# Shaping a minibinder for dephospho-CoA kinase

How does a small protein hold a surface that is both highly charged and partly oily? This site on dephospho-CoA kinase from Gammaproteobacteria mixes arginines and acidic residues with exposed hydrophobic side chains. A binder must cover the oily patches while compensating polar groups for the water they lose.

All structures and outcomes here come from prediction, and none has been measured experimentally.

Target sequence: MDRTMNTRFTVGLTGGIASGKGLVADRLASLGAAVVDTDVISREQTEAGMPALAEIGRQFGAGLIRGDGTLDRARLREHVFSNPEARKRLEAILHPRIRKAAWERAGRTAGSYLVMVVPLLVETGFTDGIDRVLVIDAPRKLQIGRLRERDGVTRGQAMAILASQVSRRQRRAMADDVILNDGSRRRLIGKVDEVHAVYVRQAKVLSEH

Starting binder, 69 residues: SELSPEVRKEMVDVIMDAFKAGEAQAGEEDDEDGELKLSHDPETAKFLLMLHEEYKDLFQEANKRMKEQ

Predicted complex (target, then binder):
């Protein structure tokens, strides 16, 4: 484990769209885990006054920064939409800052062990400093049903969205632990409580050395 | 600030291409656990996920145009 990034036992939590990973993260936090949500951290990096925003203005043009100091997100998307190299430059600005900020937030978050919530963990390979990968898995039918209800899309449109993520098989292959969410909230919570007990024991072993 | 008309049209076209592929695969349902037959390249996948999250009106427009075809 990289001591400069974190000394606590660290779980990387991921899952597909509509898999139920939010409920899992909330439950683990309620049981005493330190939970850090990397999507929240990501949005914070480009708020007014942040160094990443200044760097975006320097590399892509000051016109991306509005008069009130906020990022013109639509203009940024326009600059990078059709340009893979511009997207790579944007990611190079953001990813190191998001990683650093996530671990700094972790250092200020109390808990028996750390849960880093990374929705695209498998897709991005965000594994540095993570001791175990927990995947929240859900049957494709359940994900489709949730997307259709939440977003008003057809089955085929939901499938197009799911095709933008790695498959269930690929996600499970990277997992150290898998929780199957079959649609029952009670069963999901029960499985979360079981895995939490394991993580508490693993965190205790790590801290004894 | 709003997306330029040209970029907006281009983004809607990308979403519609993805929707057309998804509708074609919906009729060919395969392995529940496996890869969908449609597999977006990584950059396209990232953009579709971002567009789905941040630009729902583009998805609504693409959906509308799909129905008009």

Each design makes one swap in the parent, the best binder so far, and is compared with it.

## 1. What does phenylalanine 19 to leucine do in the first helix?

The swap is predicted to weaken binding greatly. Phe19 rests against the target's Gln157, whereas the leucine design has no reliable placement on the target. The broad ring may provide support that a smaller, branched side chain cannot. The starting binder remains the parent.

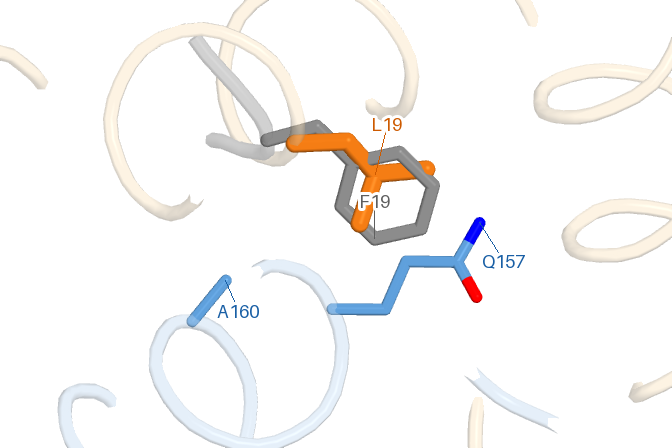
Phenylalanine 19 to leucine near Gln157 and Ala160, with the old side chain gray, the new one orange and target residues blue. These views use one predicted model apiece and draw its polar contacts as dashes; some don't hold up in repeat predictions, and the text doesn't count them.

## 2. How does histidine 52 to tyrosine fare in the second helix?

Predicted binding is about the same, so the parent stays. Both side chains hydrogen-bond to the target's Asp151 and touch Ile161. Tyrosine also reaches Ile17 and Leu147, but that extra packing brings no evident gain.

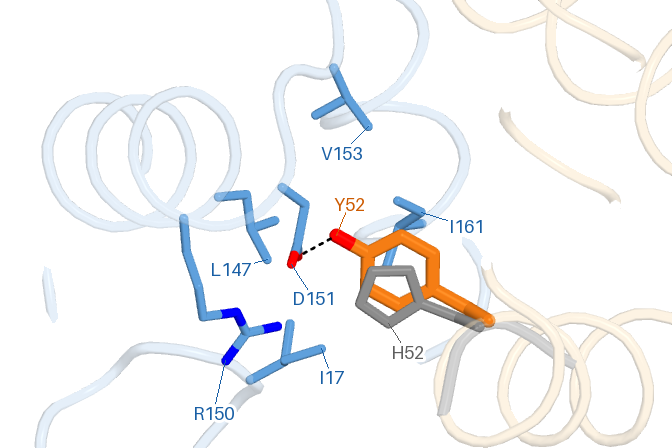
Histidine 52 to tyrosine among the target's Ile17, Leu147, Asp151 and Ile161.

## 3. What about phenylalanine 47 to glutamine, in the same helix?

The calculation strongly favors it, and this design becomes the parent. Phe47 lies against the target's Phe81 and Arg87. Glutamine gives up Arg87 but still touches Phe81 and adds a hydrogen bond to its backbone, plausibly satisfying a polar group that phenylalanine cannot. Farther away, the binder's Glu35 gains a salt bridge to the target's Arg169, which may also contribute.

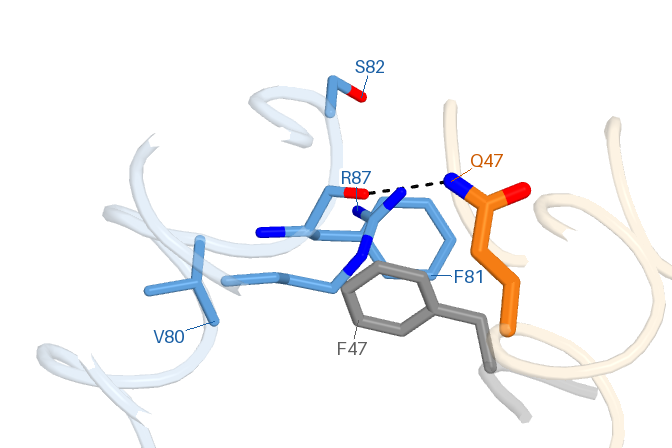
Phenylalanine 47 to glutamine beside the target's Phe81 and Arg87.

## 4. What follows from histidine 40 to leucine, in the long loop?

This swap is expected to reduce affinity and is dropped. His40 hydrogen-bonds to the backbone of the target's Ala160 and touches Ala163 and Ser164. Leucine retains only the Ala163 contact. Its side chain cannot form hydrogen bonds, which likely explains the cost.

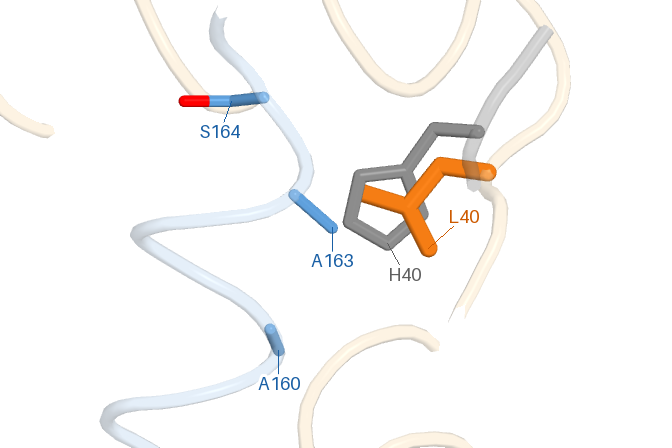
Histidine 40 to leucine near the target's Ala160, Ala163 and Ser164.

## 5. Where does valine 7 to alanine, early in the first helix, lead?

The calculation shows no real preference, and valine stays. Either residue touches the target's Glu78, so valine's two extra methyl groups seem to add little.

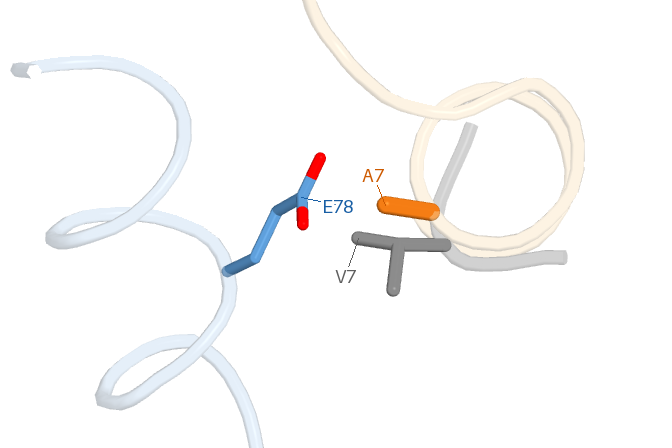
Valine 7 to alanine beside the target's Glu78.

## 6. And glutamate 23 to tyrosine, farther along that helix?

A large drop in affinity is expected, so the parent is unchanged. Glu23 hydrogen-bonds to the target's Thr154. Tyrosine merely leans on that threonine, while touching and hydrogen-bonding to Gln157. The new contacts apparently cannot replace a carboxylate paired with the threonine.

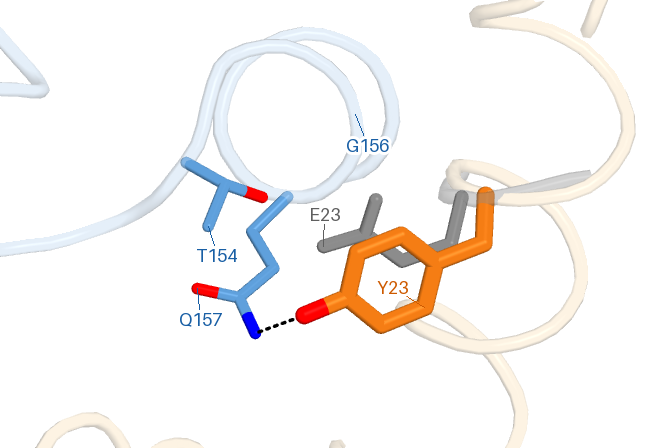
Glutamate 23 to tyrosine near the target's Thr154, Gly156 and Gln157.

## 7. What comes of tyrosine 55 to tryptophan, between the second and third helices?

It is strongly disfavored by the calculation and set aside. Both rings lie against the target's Arg77, so the local contact does not explain the result. The binder's Glu35 loses its hold on the target's Ser167 and Arg169, though any link to the larger ring is uncertain.

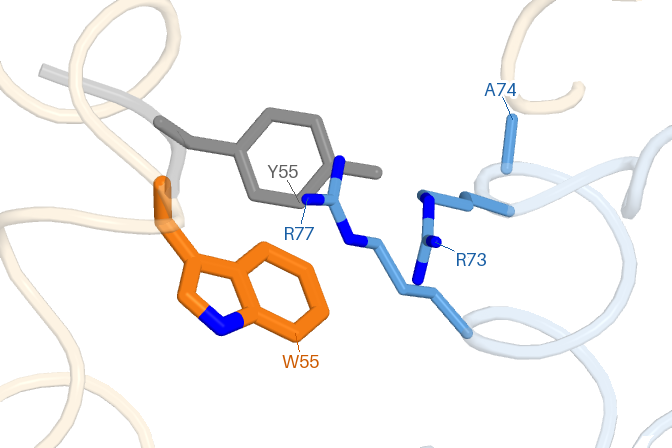
Tyrosine 55 to tryptophan near the target's Arg73, Ala74 and Arg77.

## 8. How does the first helix take glutamate 10 to lysine?

Predicted affinity hardly moves, and the parent keeps glutamate. Glu10 touches the target's Phe81 and hydrogen-bonds to Ser82, while lysine only grazes Phe81. Neither the negative charge nor that hydrogen bond appears essential.

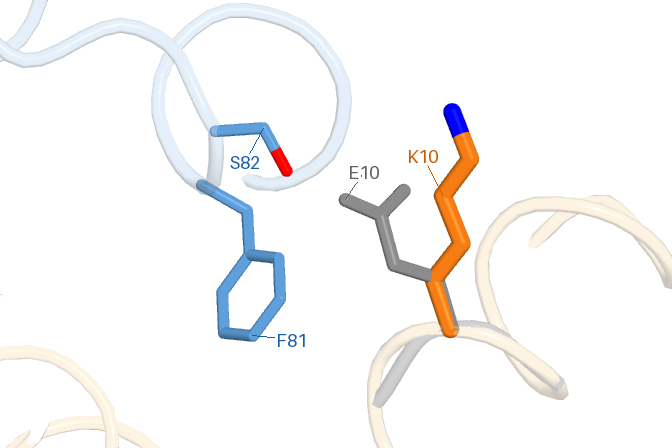
Glutamate 10 to lysine beside the target's Phe81 and Ser82.

## 9. What does glutamate 43 to leucine do in the second helix?

Binding is predicted to weaken sharply, and the swap is discarded. Glu43 forms a salt bridge with the target's Arg87. With leucine, which cannot pair with that charge, the complex has no dependable predicted arrangement. The bridge may therefore help locate the helix.

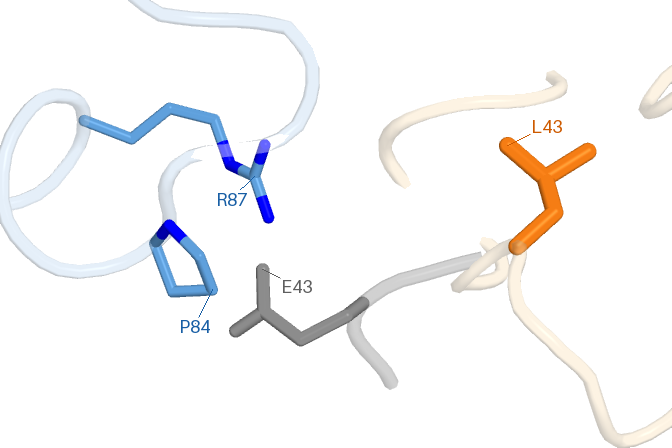
Glutamate 43 to leucine, laid onto the parent's pose, near the target's Pro84 and Arg87.

## 10. What happens with glutamine 47 to tyrosine?

The calculation disfavors this heavily, so glutamine stays. Tyrosine still touches the target's Phe81, but hydrogen-bonds to the backbone of Arg77 instead of Phe81. The binder's His40 also loses its bond to the target's Ala160. Both aromatic residues tried at 47 trail glutamine, suggesting that a slim amide fits this spot better than a ring.

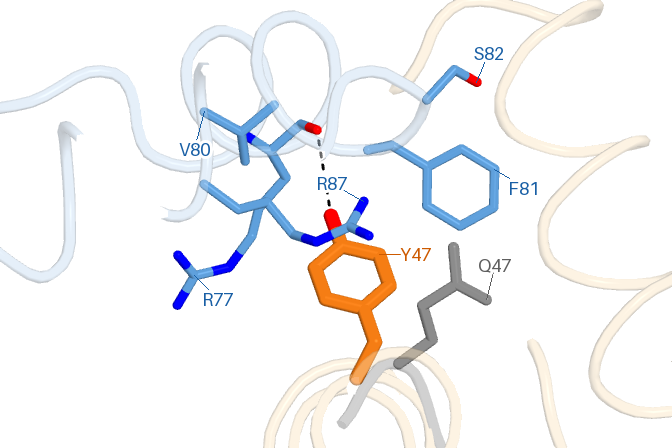
Glutamine 47 to tyrosine near the target's Arg77, Phe81 and Arg87.

## 11. What of methionine 11 to tyrosine, in the first helix?

Expected affinity is essentially unchanged, and methionine is retained. Each side chain sits against the target's Phe81, so a flexible chain or a ring seems able to cover it from here.

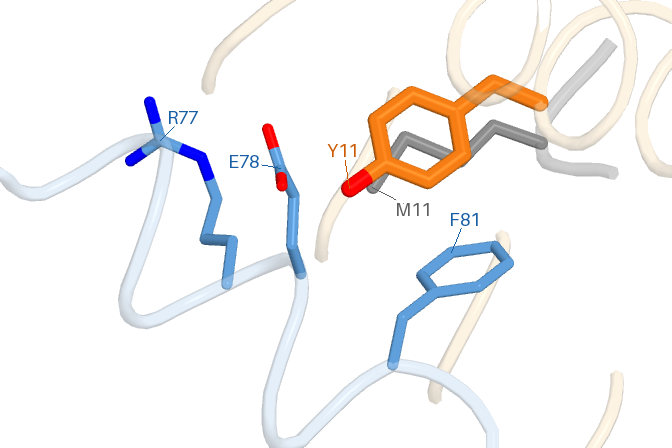
Methionine 11 to tyrosine near the target's Arg77, Glu78 and Phe81.

## 12. How does glycine 34 to glutamate play out in the long loop?

It is expected to enhance affinity, making this design the new parent. Gly34 uses its backbone to hydrogen-bond to the target's Arg140. Glu34 makes a backbone hydrogen bond to Arg168 instead and adds a salt bridge to Arg172. Another acid plausibly suits this cluster of arginines, even though the binder's Glu35 loses its bridge to Arg169.

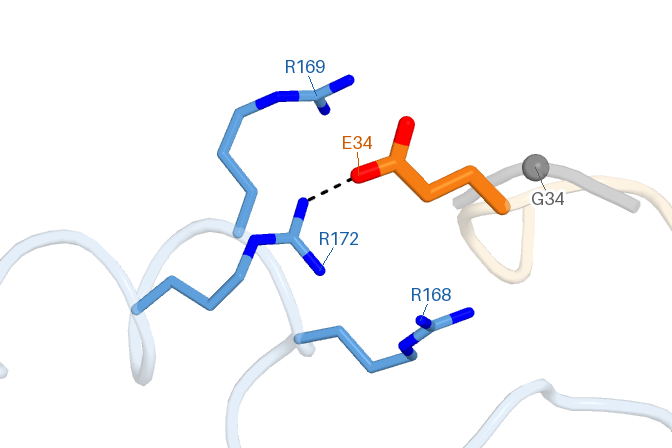
Glycine 34 to glutamate beside the target's Arg168, Arg169 and Arg172.

## 13. What does histidine 52 to tyrosine do in this parent?

Here it is predicted to weaken binding, so histidine stays. Tyrosine keeps the hydrogen bond to the target's Asp151 and the contact with Ile161, but this time misses Ile17 and Leu147. The binder's loop also rearranges, with Asp30 replacing Glu29 in a salt bridge to the target's Arg140. The cause is unclear, but a swap's effect can evidently depend on the surrounding sequence.

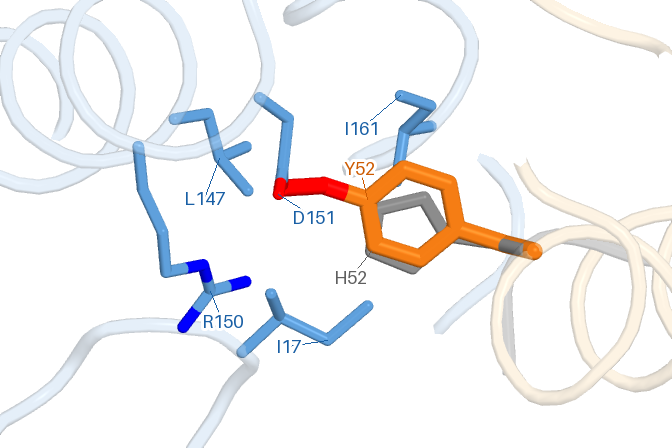
Histidine 52 to tyrosine near the target's Ile17, Leu147, Asp151 and Ile161.

## 14. Where does valine 14 to alanine, midway along the first helix, lead?

This design is expected to reduce affinity substantially and is not kept. Val14 presses on the target's Phe81, whereas alanine makes no consistent target contact and the binder shifts position. The same trimming is tolerated at position 7, but here valine's bulk seems necessary to reach the ring.

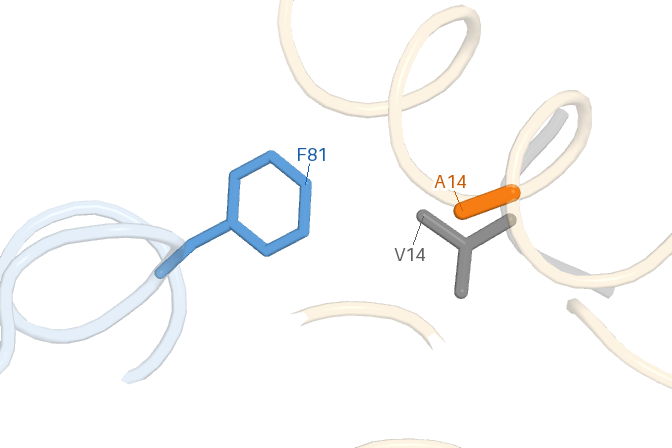
Valine 14 to alanine beside the target's Phe81.

## 15. And glutamate 10 to tyrosine?

The calculation disfavors it, and the parent stands. Tyrosine lies against the target's Phe81 and Ser82 without glutamate's hydrogen bond to the serine. Lysine lacks that bond too and is tolerated in an earlier parent, so its loss is an incomplete explanation. The rigid ring may simply be harder to accommodate.

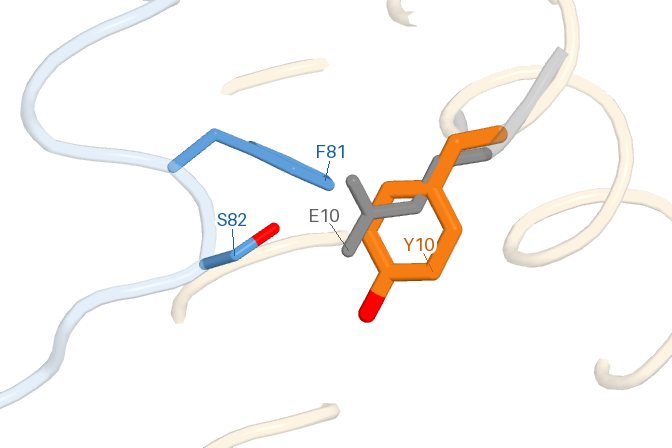
Glutamate 10 to tyrosine beside the target's Phe81 and Ser82.

## What does this target want from a binder?

The best binder is design 12, which carries phenylalanine 47 to glutamine and glycine 34 to glutamate. The calculation strongly favors it over the start and places it on the target with confidence.

Final sequence: SELSPEVRKEMVDVIMDAFKAGEAQAGEEDDEDEELKLSHDPETAKQLLMLHEEYKDLFQEANKRMKEQ

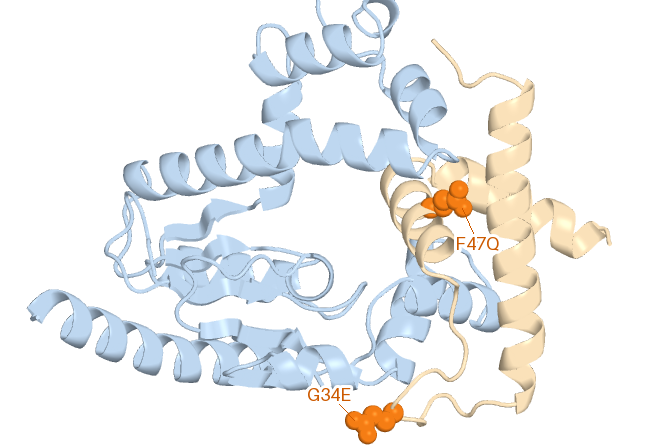
The final complex, with the target pale blue, the binder pale orange and the side chains that differ from the start as orange spheres.

Around the target's Phe81, the predictions favor hydrophobic bulk from the binder's Val14 and a backbone-binding amide from Gln47. They favor acids facing arginines, with the binder's Glu43 at Arg87 and Glu34 at Arg172. They also favor keeping the hydrogen bonds from the binder's His40 to the Ala160 backbone and from Glu23 to Thr154, along with the rings of Phe19 against Gln157 and Tyr55 against Arg77.

Binder positions 7 and 11 look more forgiving, and 10 accepts lysine. The predictions argue against shrinking 14 or 19, putting leucine at 40 or 43, enlarging 55 to tryptophan, or introducing tyrosine at 10, 23, 47 or 52. No added aromatic bulk tried here improves predicted binding, and both gains come from polar side chains that find a partner on the target.